Mutations in a minibinder designed against a Cucumis melo protein

The target is the transposase-associated domain-containing protein of Cucumis melo.

Target sequence: MDKGWMKLRNKLSLEYRHGVTQFLEFAKFHVDAYGRLRCPCKRCLNLNWSSLEGMERHLLTIGISPYYTEWVYHGESLSYRGT

Starting binder sequence: SVLDLMSPKLRPAFIRVARSVDTGGEVSDRDMDRILDAVGGDFDLEEKIYLNLLAVLARYEARAAQ

All structures and binding outcomes here are computed predictions, with no affinity measurements behind them.

The first candidate combines L54→E and E61→H in binder helix 3. L54 rests against target L12 and L60, while E61 only grazes target R17. The pair seems highly unfavorable to predicted binding. No reliable pose emerges, plausibly because a charged glutamate is costly to bury against leucines.

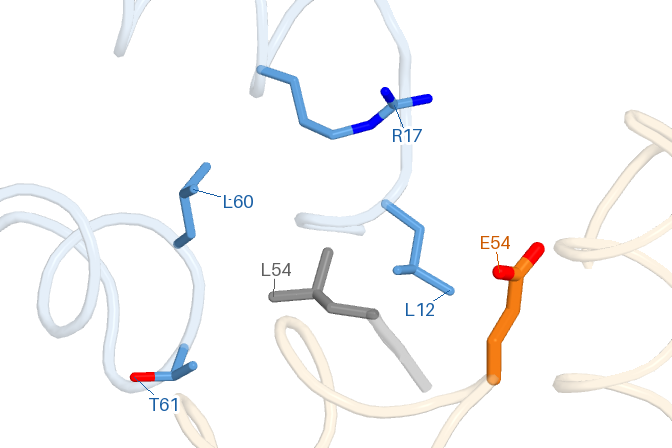
L54→E overlaid on the earlier pose near target L12, R17, L60 and T61, with the old side chain gray, the new one orange and target residues blue. Each close-up shows one of several predicted models, with close polar atoms joined by dashes; some don't hold up in repeat predictions, and the text doesn't count them.

E46→F and L51→P replace a glutamate that forms salt bridges with target K11 and K42 and a leucine lying against target R57 and T61. This binder is predicted to greatly underperform the best design so far. Its placement is uncertain. Phenylalanine cannot pair with the lysines, and proline probably disrupts helix 3.

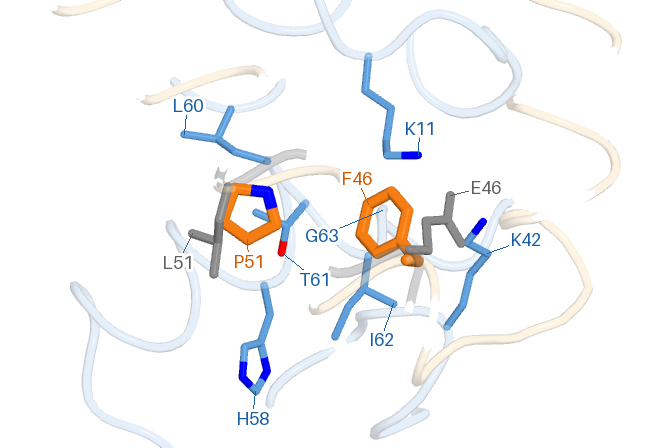
E46→F and L51→P overlaid on the earlier pose near target K11, K42, T61 and I62.

The next candidate carries M32→V and L53→F. M32, in helix 2, brushes target N10 and L12, and L53, in helix 3, also meets L12. Modelled binding gets much worse, with no dependable pose. Both replacements are hydrophobic, so the fit around target L12 may depend on shape as well.

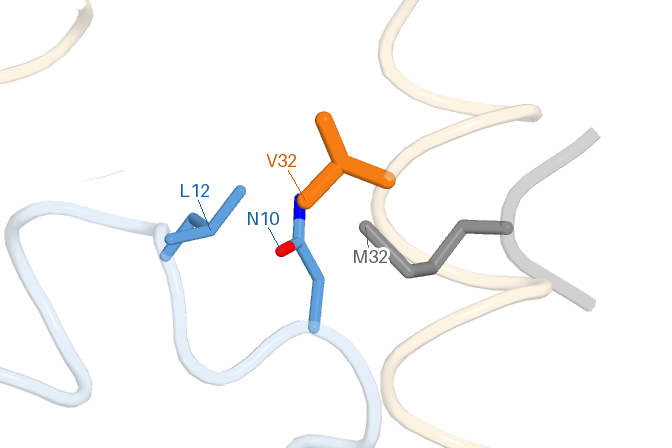
M32→V overlaid on the earlier pose near target N10 and L12.

F43→K and Y50→Q remove aromatic rings from helix 3. F43 lies against target K42, R43 and I62, while Y50 contacts target K11, L12 and T61 and hydrogen-bonds to the K11 backbone. Predicted binding trails far behind that of the best design so far. The binder adopts a different pose, in which its K43 has no stable partner and Q50 meets target L45 and Y67 and hydrogen-bonds to S65. The rings likely help anchor the original arrangement.

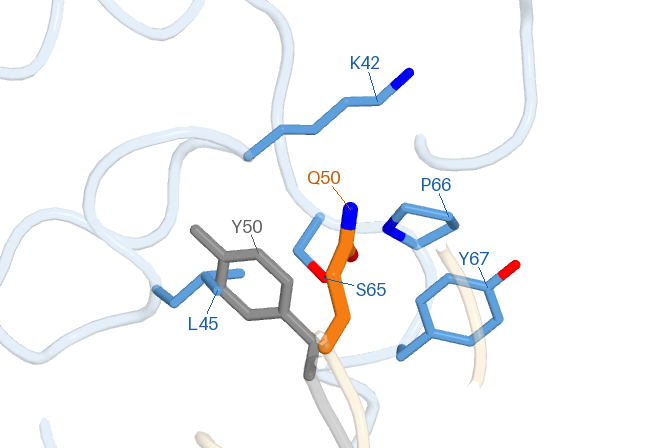
Y50→Q with the old binder overlaid on the new pose, near target L45, S65 and Y67.

Y50→W and E61→Y alter the tyrosine at the target K11 backbone and the glutamate bordering target R17. Versus the best design so far, this candidate is expected to bind much worse. It has no trustworthy pose. Tryptophan is bulkier and lacks the tyrosine hydroxyl, so aromatic character alone may not suffice, although E61→Y could also contribute.

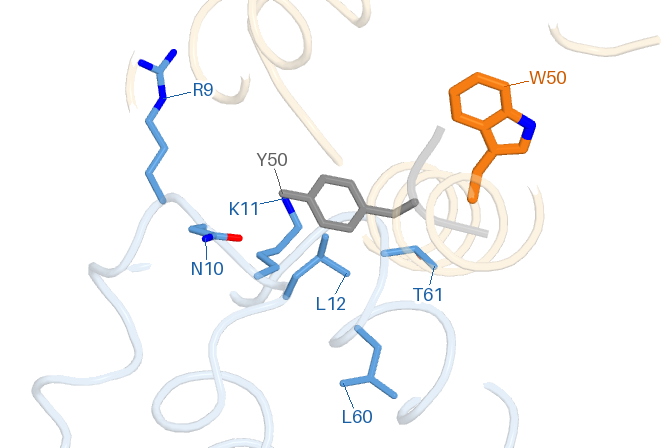
Y50→W overlaid on the earlier pose near target K11, L12 and T61.

Y50→D and L54→W change neighbors on helix 3 that both touch target L12. The binder's computed hold on the target is far weaker, and its position is unresolved. Aspartate probably cannot cover the surface that tyrosine does, and tryptophan may crowd target L60.

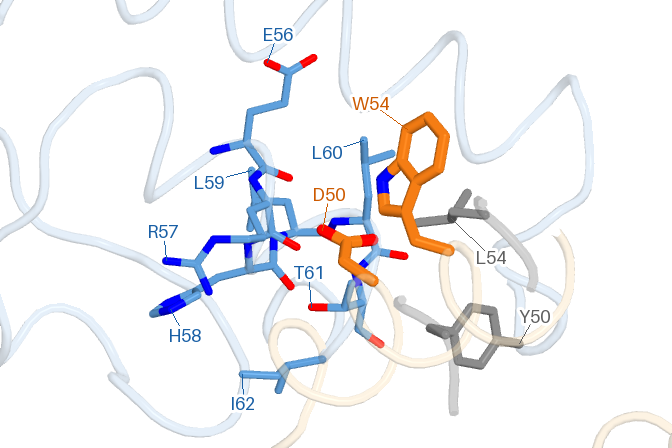
Y50→D and L54→W overlaid on the earlier pose near target R57, L60 and T61.

A13→N changes a helix 1 residue with no persistent target contact, and E61→Q neutralizes the glutamate at the edge of target R17. Together they appear favorable to predicted binding. N13 remains off the interface and Q61 still only skims R17, so the contacts do not explain the gain. Both mutations are carried forward in the new best design so far.

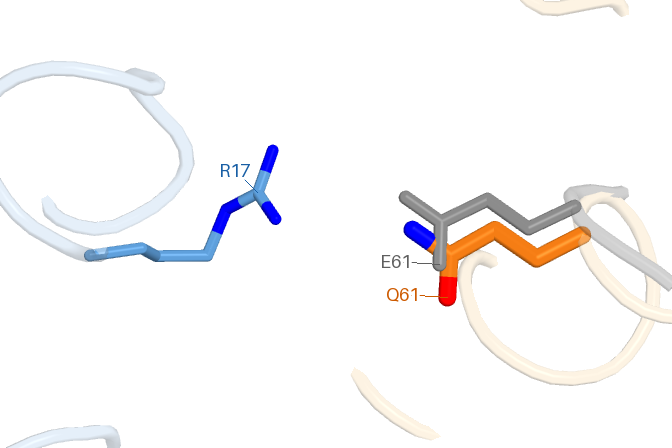
E61→Q beside target R17.

D33→S and V39→A both fall in helix 2, where D33 forms a salt bridge with target R9 and V39 has no regular partner on the target. The resulting binder underperforms the best design so far in the prediction. S33 hardly reaches R9, and A39 stays clear of the target. The lost charge pair may matter, as may the smaller side chain at 39.

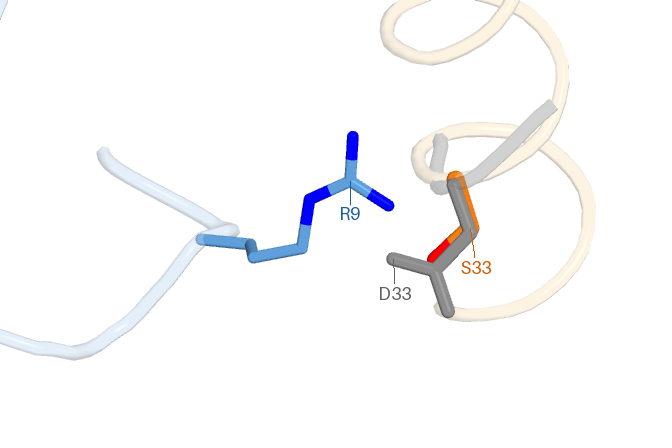
D33→S beside target R9.

D33→S, at the same salt bridge to target R9, is next paired with T23→R, at a helix 1 position without steady target contact. Predicted binding stays about where it was, and neither mutation is kept. S33 again only brushes R9 and R23 finds no partner, but binder E47 gains a salt bridge with target R57. The D33 bridge thus seems dispensable in some settings, perhaps because another offsets it.

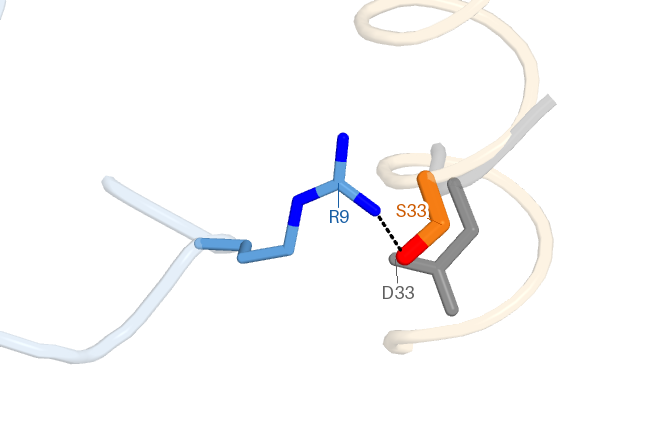
D33→S, from the candidate with T23→R, beside target R9.

F43→P and E47→Q affect the ring lying against target K42, R43 and I62 and a glutamate that bridges to target R43 and touches T61 and I62. Modelled binding falls far short of the best design so far. P43 makes no lasting contact, Q47 offers R43 a hydrogen bond in place of the salt bridge, and binder L54 loses target L12. Weakening one end of helix 3 may loosen it further along.

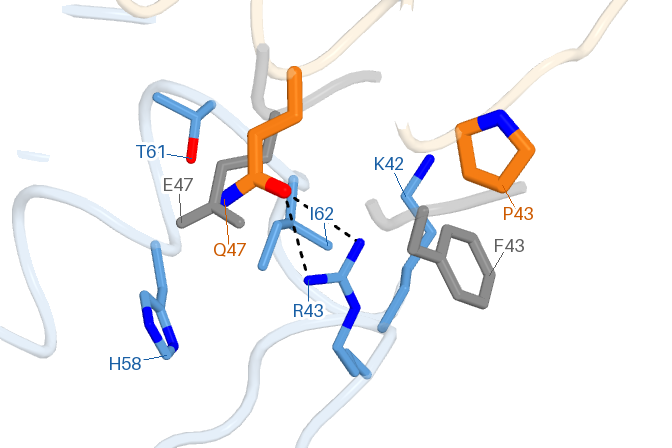
F43→P and E47→Q near target K42, R43, T61 and I62.

D44→E lengthens an acid paired with target R43, and L54→A shortens the leucine against target L12 and L60. Compared with the best design so far, the candidate is predicted to bind much worse, and no convincing pose is found. Since the charge at 44 survives, lost hydrophobic contact at 54 is the likelier cause, though the two are not separated.

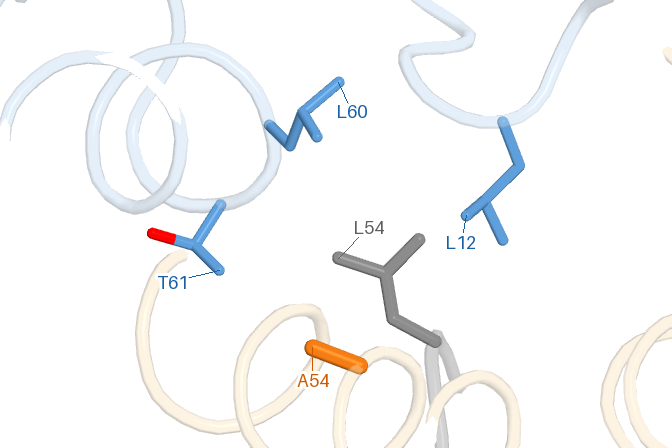
L54→A near target L12, L60 and T61.

L36→M and L51→F replace leucines that contact target R9 and target R57 and T61, respectively. The expected hold on the target is much weaker. The model cannot place the binder with confidence. A rigid ring may fit poorly at 51, or flexible methionine may support R9 less well.

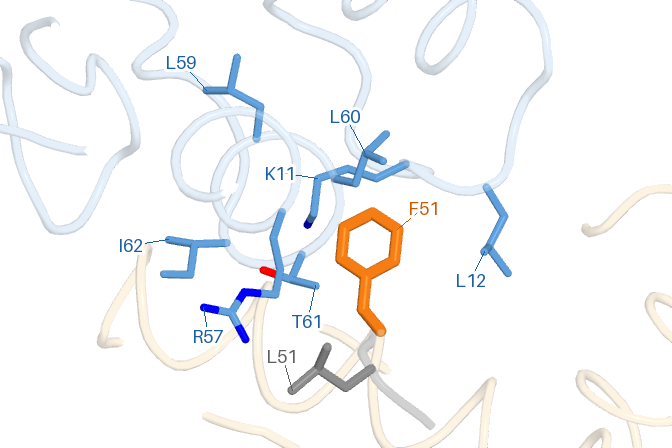
L51→F overlaid on the earlier pose near target R57, L60 and T61.

The next candidate pairs M32→A with F43→D. In the best design so far, M32 sits against target N10 and L12, and F43 against target K42, R43 and I62. The combination looks strongly unfavorable to computed binding. Neither new residue keeps a steady contact, the pose shifts, and binder Y50 loses its hydrogen bond to the target K11 backbone. The shorter side chains probably leave too little surface to hold the binder in place.

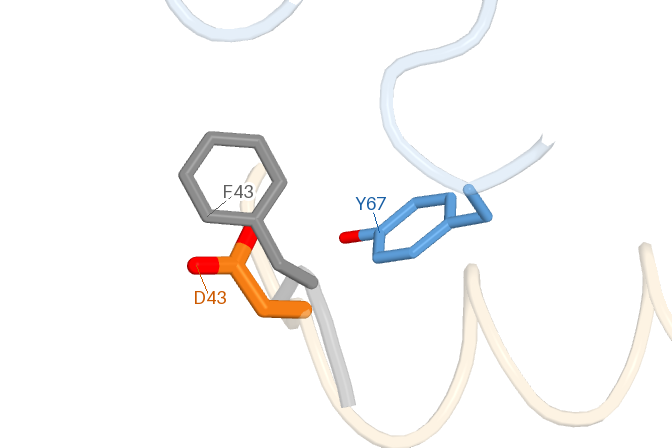
F43→D with the old binder overlaid on the new pose, near target Y67.

D44→W and Y50→R replace the acid paired with target R43 and the tyrosine that now hydrogen-bonds to the backbone of both target R9 and K11. This binder is modelled to perform far below the best design so far and has no reliable pose. Removing an acid and adding arginine likely suits this positively charged surface poorly.

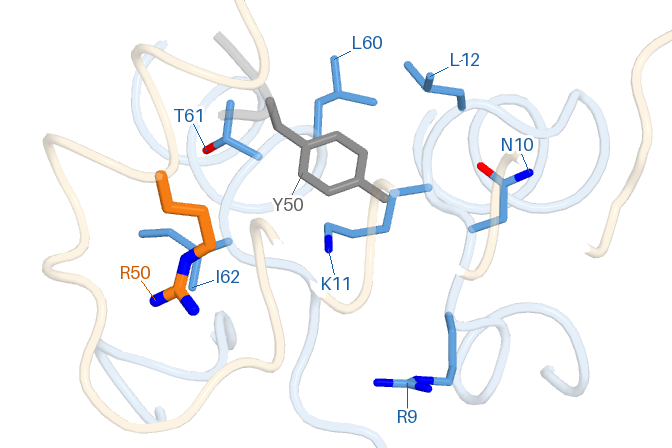
Y50→R overlaid on the earlier pose near target R9, K11, L12 and T61.

F43→D is then combined with L54→Y, changing the ring at target K42, R43 and I62 and the leucine at target L12 and L60. Predicted binding becomes much worse. Y54 keeps both leucine contacts, reaches target R17 and hydrogen-bonds to the target K11 backbone, whereas D43 only grazes K42 and R43. The added contacts may fail to repay the loss of phenylalanine, which an acid seems unable to replace even beside basic residues.

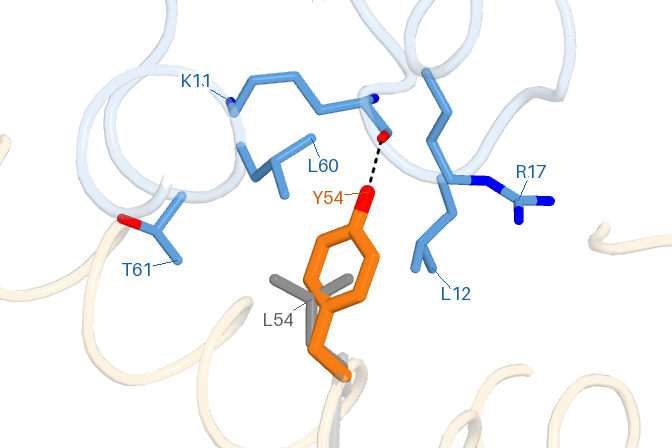
L54→Y near target K11, L12, R17 and L60.

V21→I enlarges a helix 1 residue in slight contact with target L12, and E46→W replaces the acid bridging target K11 and K42. Computed binding lags far behind that of the best design so far, with no well-defined pose. As with phenylalanine earlier, a large neutral ring at 46 gives up the charge pairing, a plausible cause in both candidates.

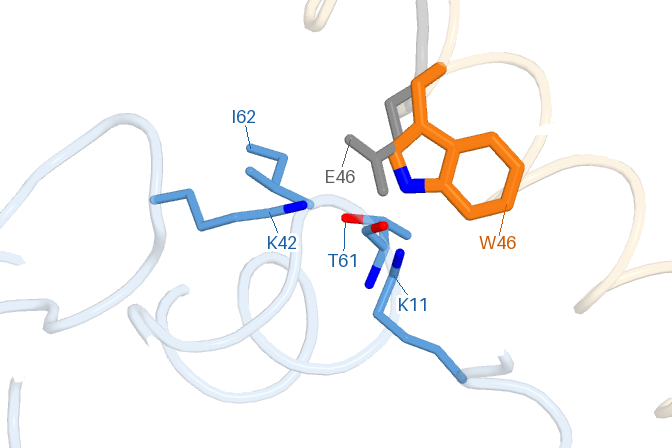
E46→W overlaid on the earlier pose near target K11 and K42.

I35→L changes a helix 2 residue without sustained target contact, and Q61→E restores the original glutamate at the fringe of target R17. Against the best design so far, this candidate is predicted to bind better. L35 stays off the interface and E61 touches R17 only lightly, leaving the gain unexplained by contacts. Both mutations are carried forward. Position 61 has now changed in opposite directions in improved candidates, so neither of its residues is clearly preferred.

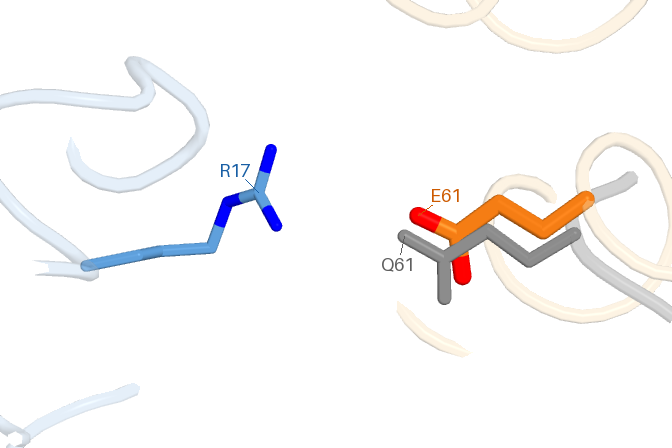
Q61→E beside target R17.

D44→Q and Y50→K alter the acid paired with target R43 and the tyrosine bonded to the target R9 and K11 backbone. The binder's predicted hold is far weaker, and no credible pose results. The pair removes a salt bridge and puts positive charge near target K11, probably compounding the loss of the ring.

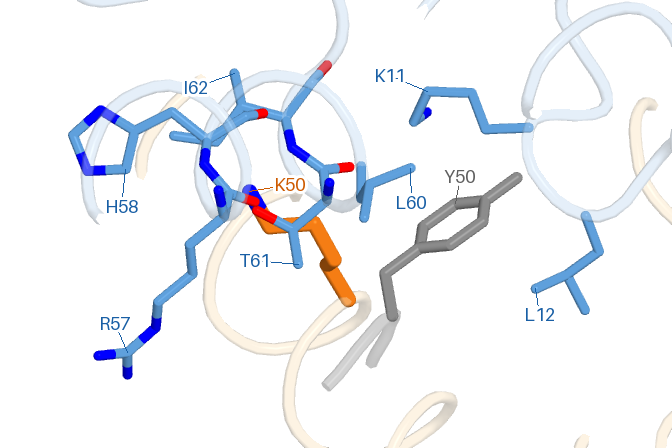
Y50→K overlaid on the earlier pose near target K11, L12 and T61.

The best design overall is the candidate made with I35→L and Q61→E. It differs from the start only by A13→N and I35→L, both outside the interface, and is predicted to bind better, in a confidently modelled complex.

Final binder sequence: SVLDLMSPKLRPNFIRVARSVDTGGEVSDRDMDRLLDAVGGDFDLEEKIYLNLLAVLARYEARAAQ

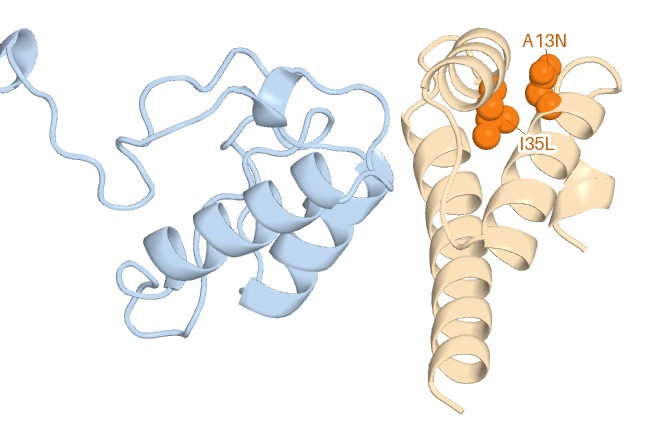
The final complex, with the target pale blue, the binder pale orange and the side chains that differ from the start as orange spheres.

For this target, the predictions favor a binder whose helix 3 presents closely fitting nonpolar side chains alongside acids. They favor phenylalanine at 43 against target K42, R43 and I62, and tyrosine at 50 against target K11, L12 and T61, with hydrogen bonds to the R9 and K11 backbone. Leucines at 51, 53 and 54 cover target R57, T61, L12 and L60. Binder D44 and E47 pair with target R43, and E46 with target K11. From helix 2, D33, L36 and D37 engage target R9, with D33 apparently open to substitution in some settings. Binder V27, D29 and M32 complete the contacts around target N10 and L12.

The predictions disfavor replacing F43 or Y50, changing the size or polarity of the interface leucines, putting proline in helix 3, and trading its interface acids for neutral residues. Because every candidate carries a pair of mutations, these preferences for individual positions are inferences. The predicted gains come from modest changes at or beyond the edge of the interface that leave its central residues intact.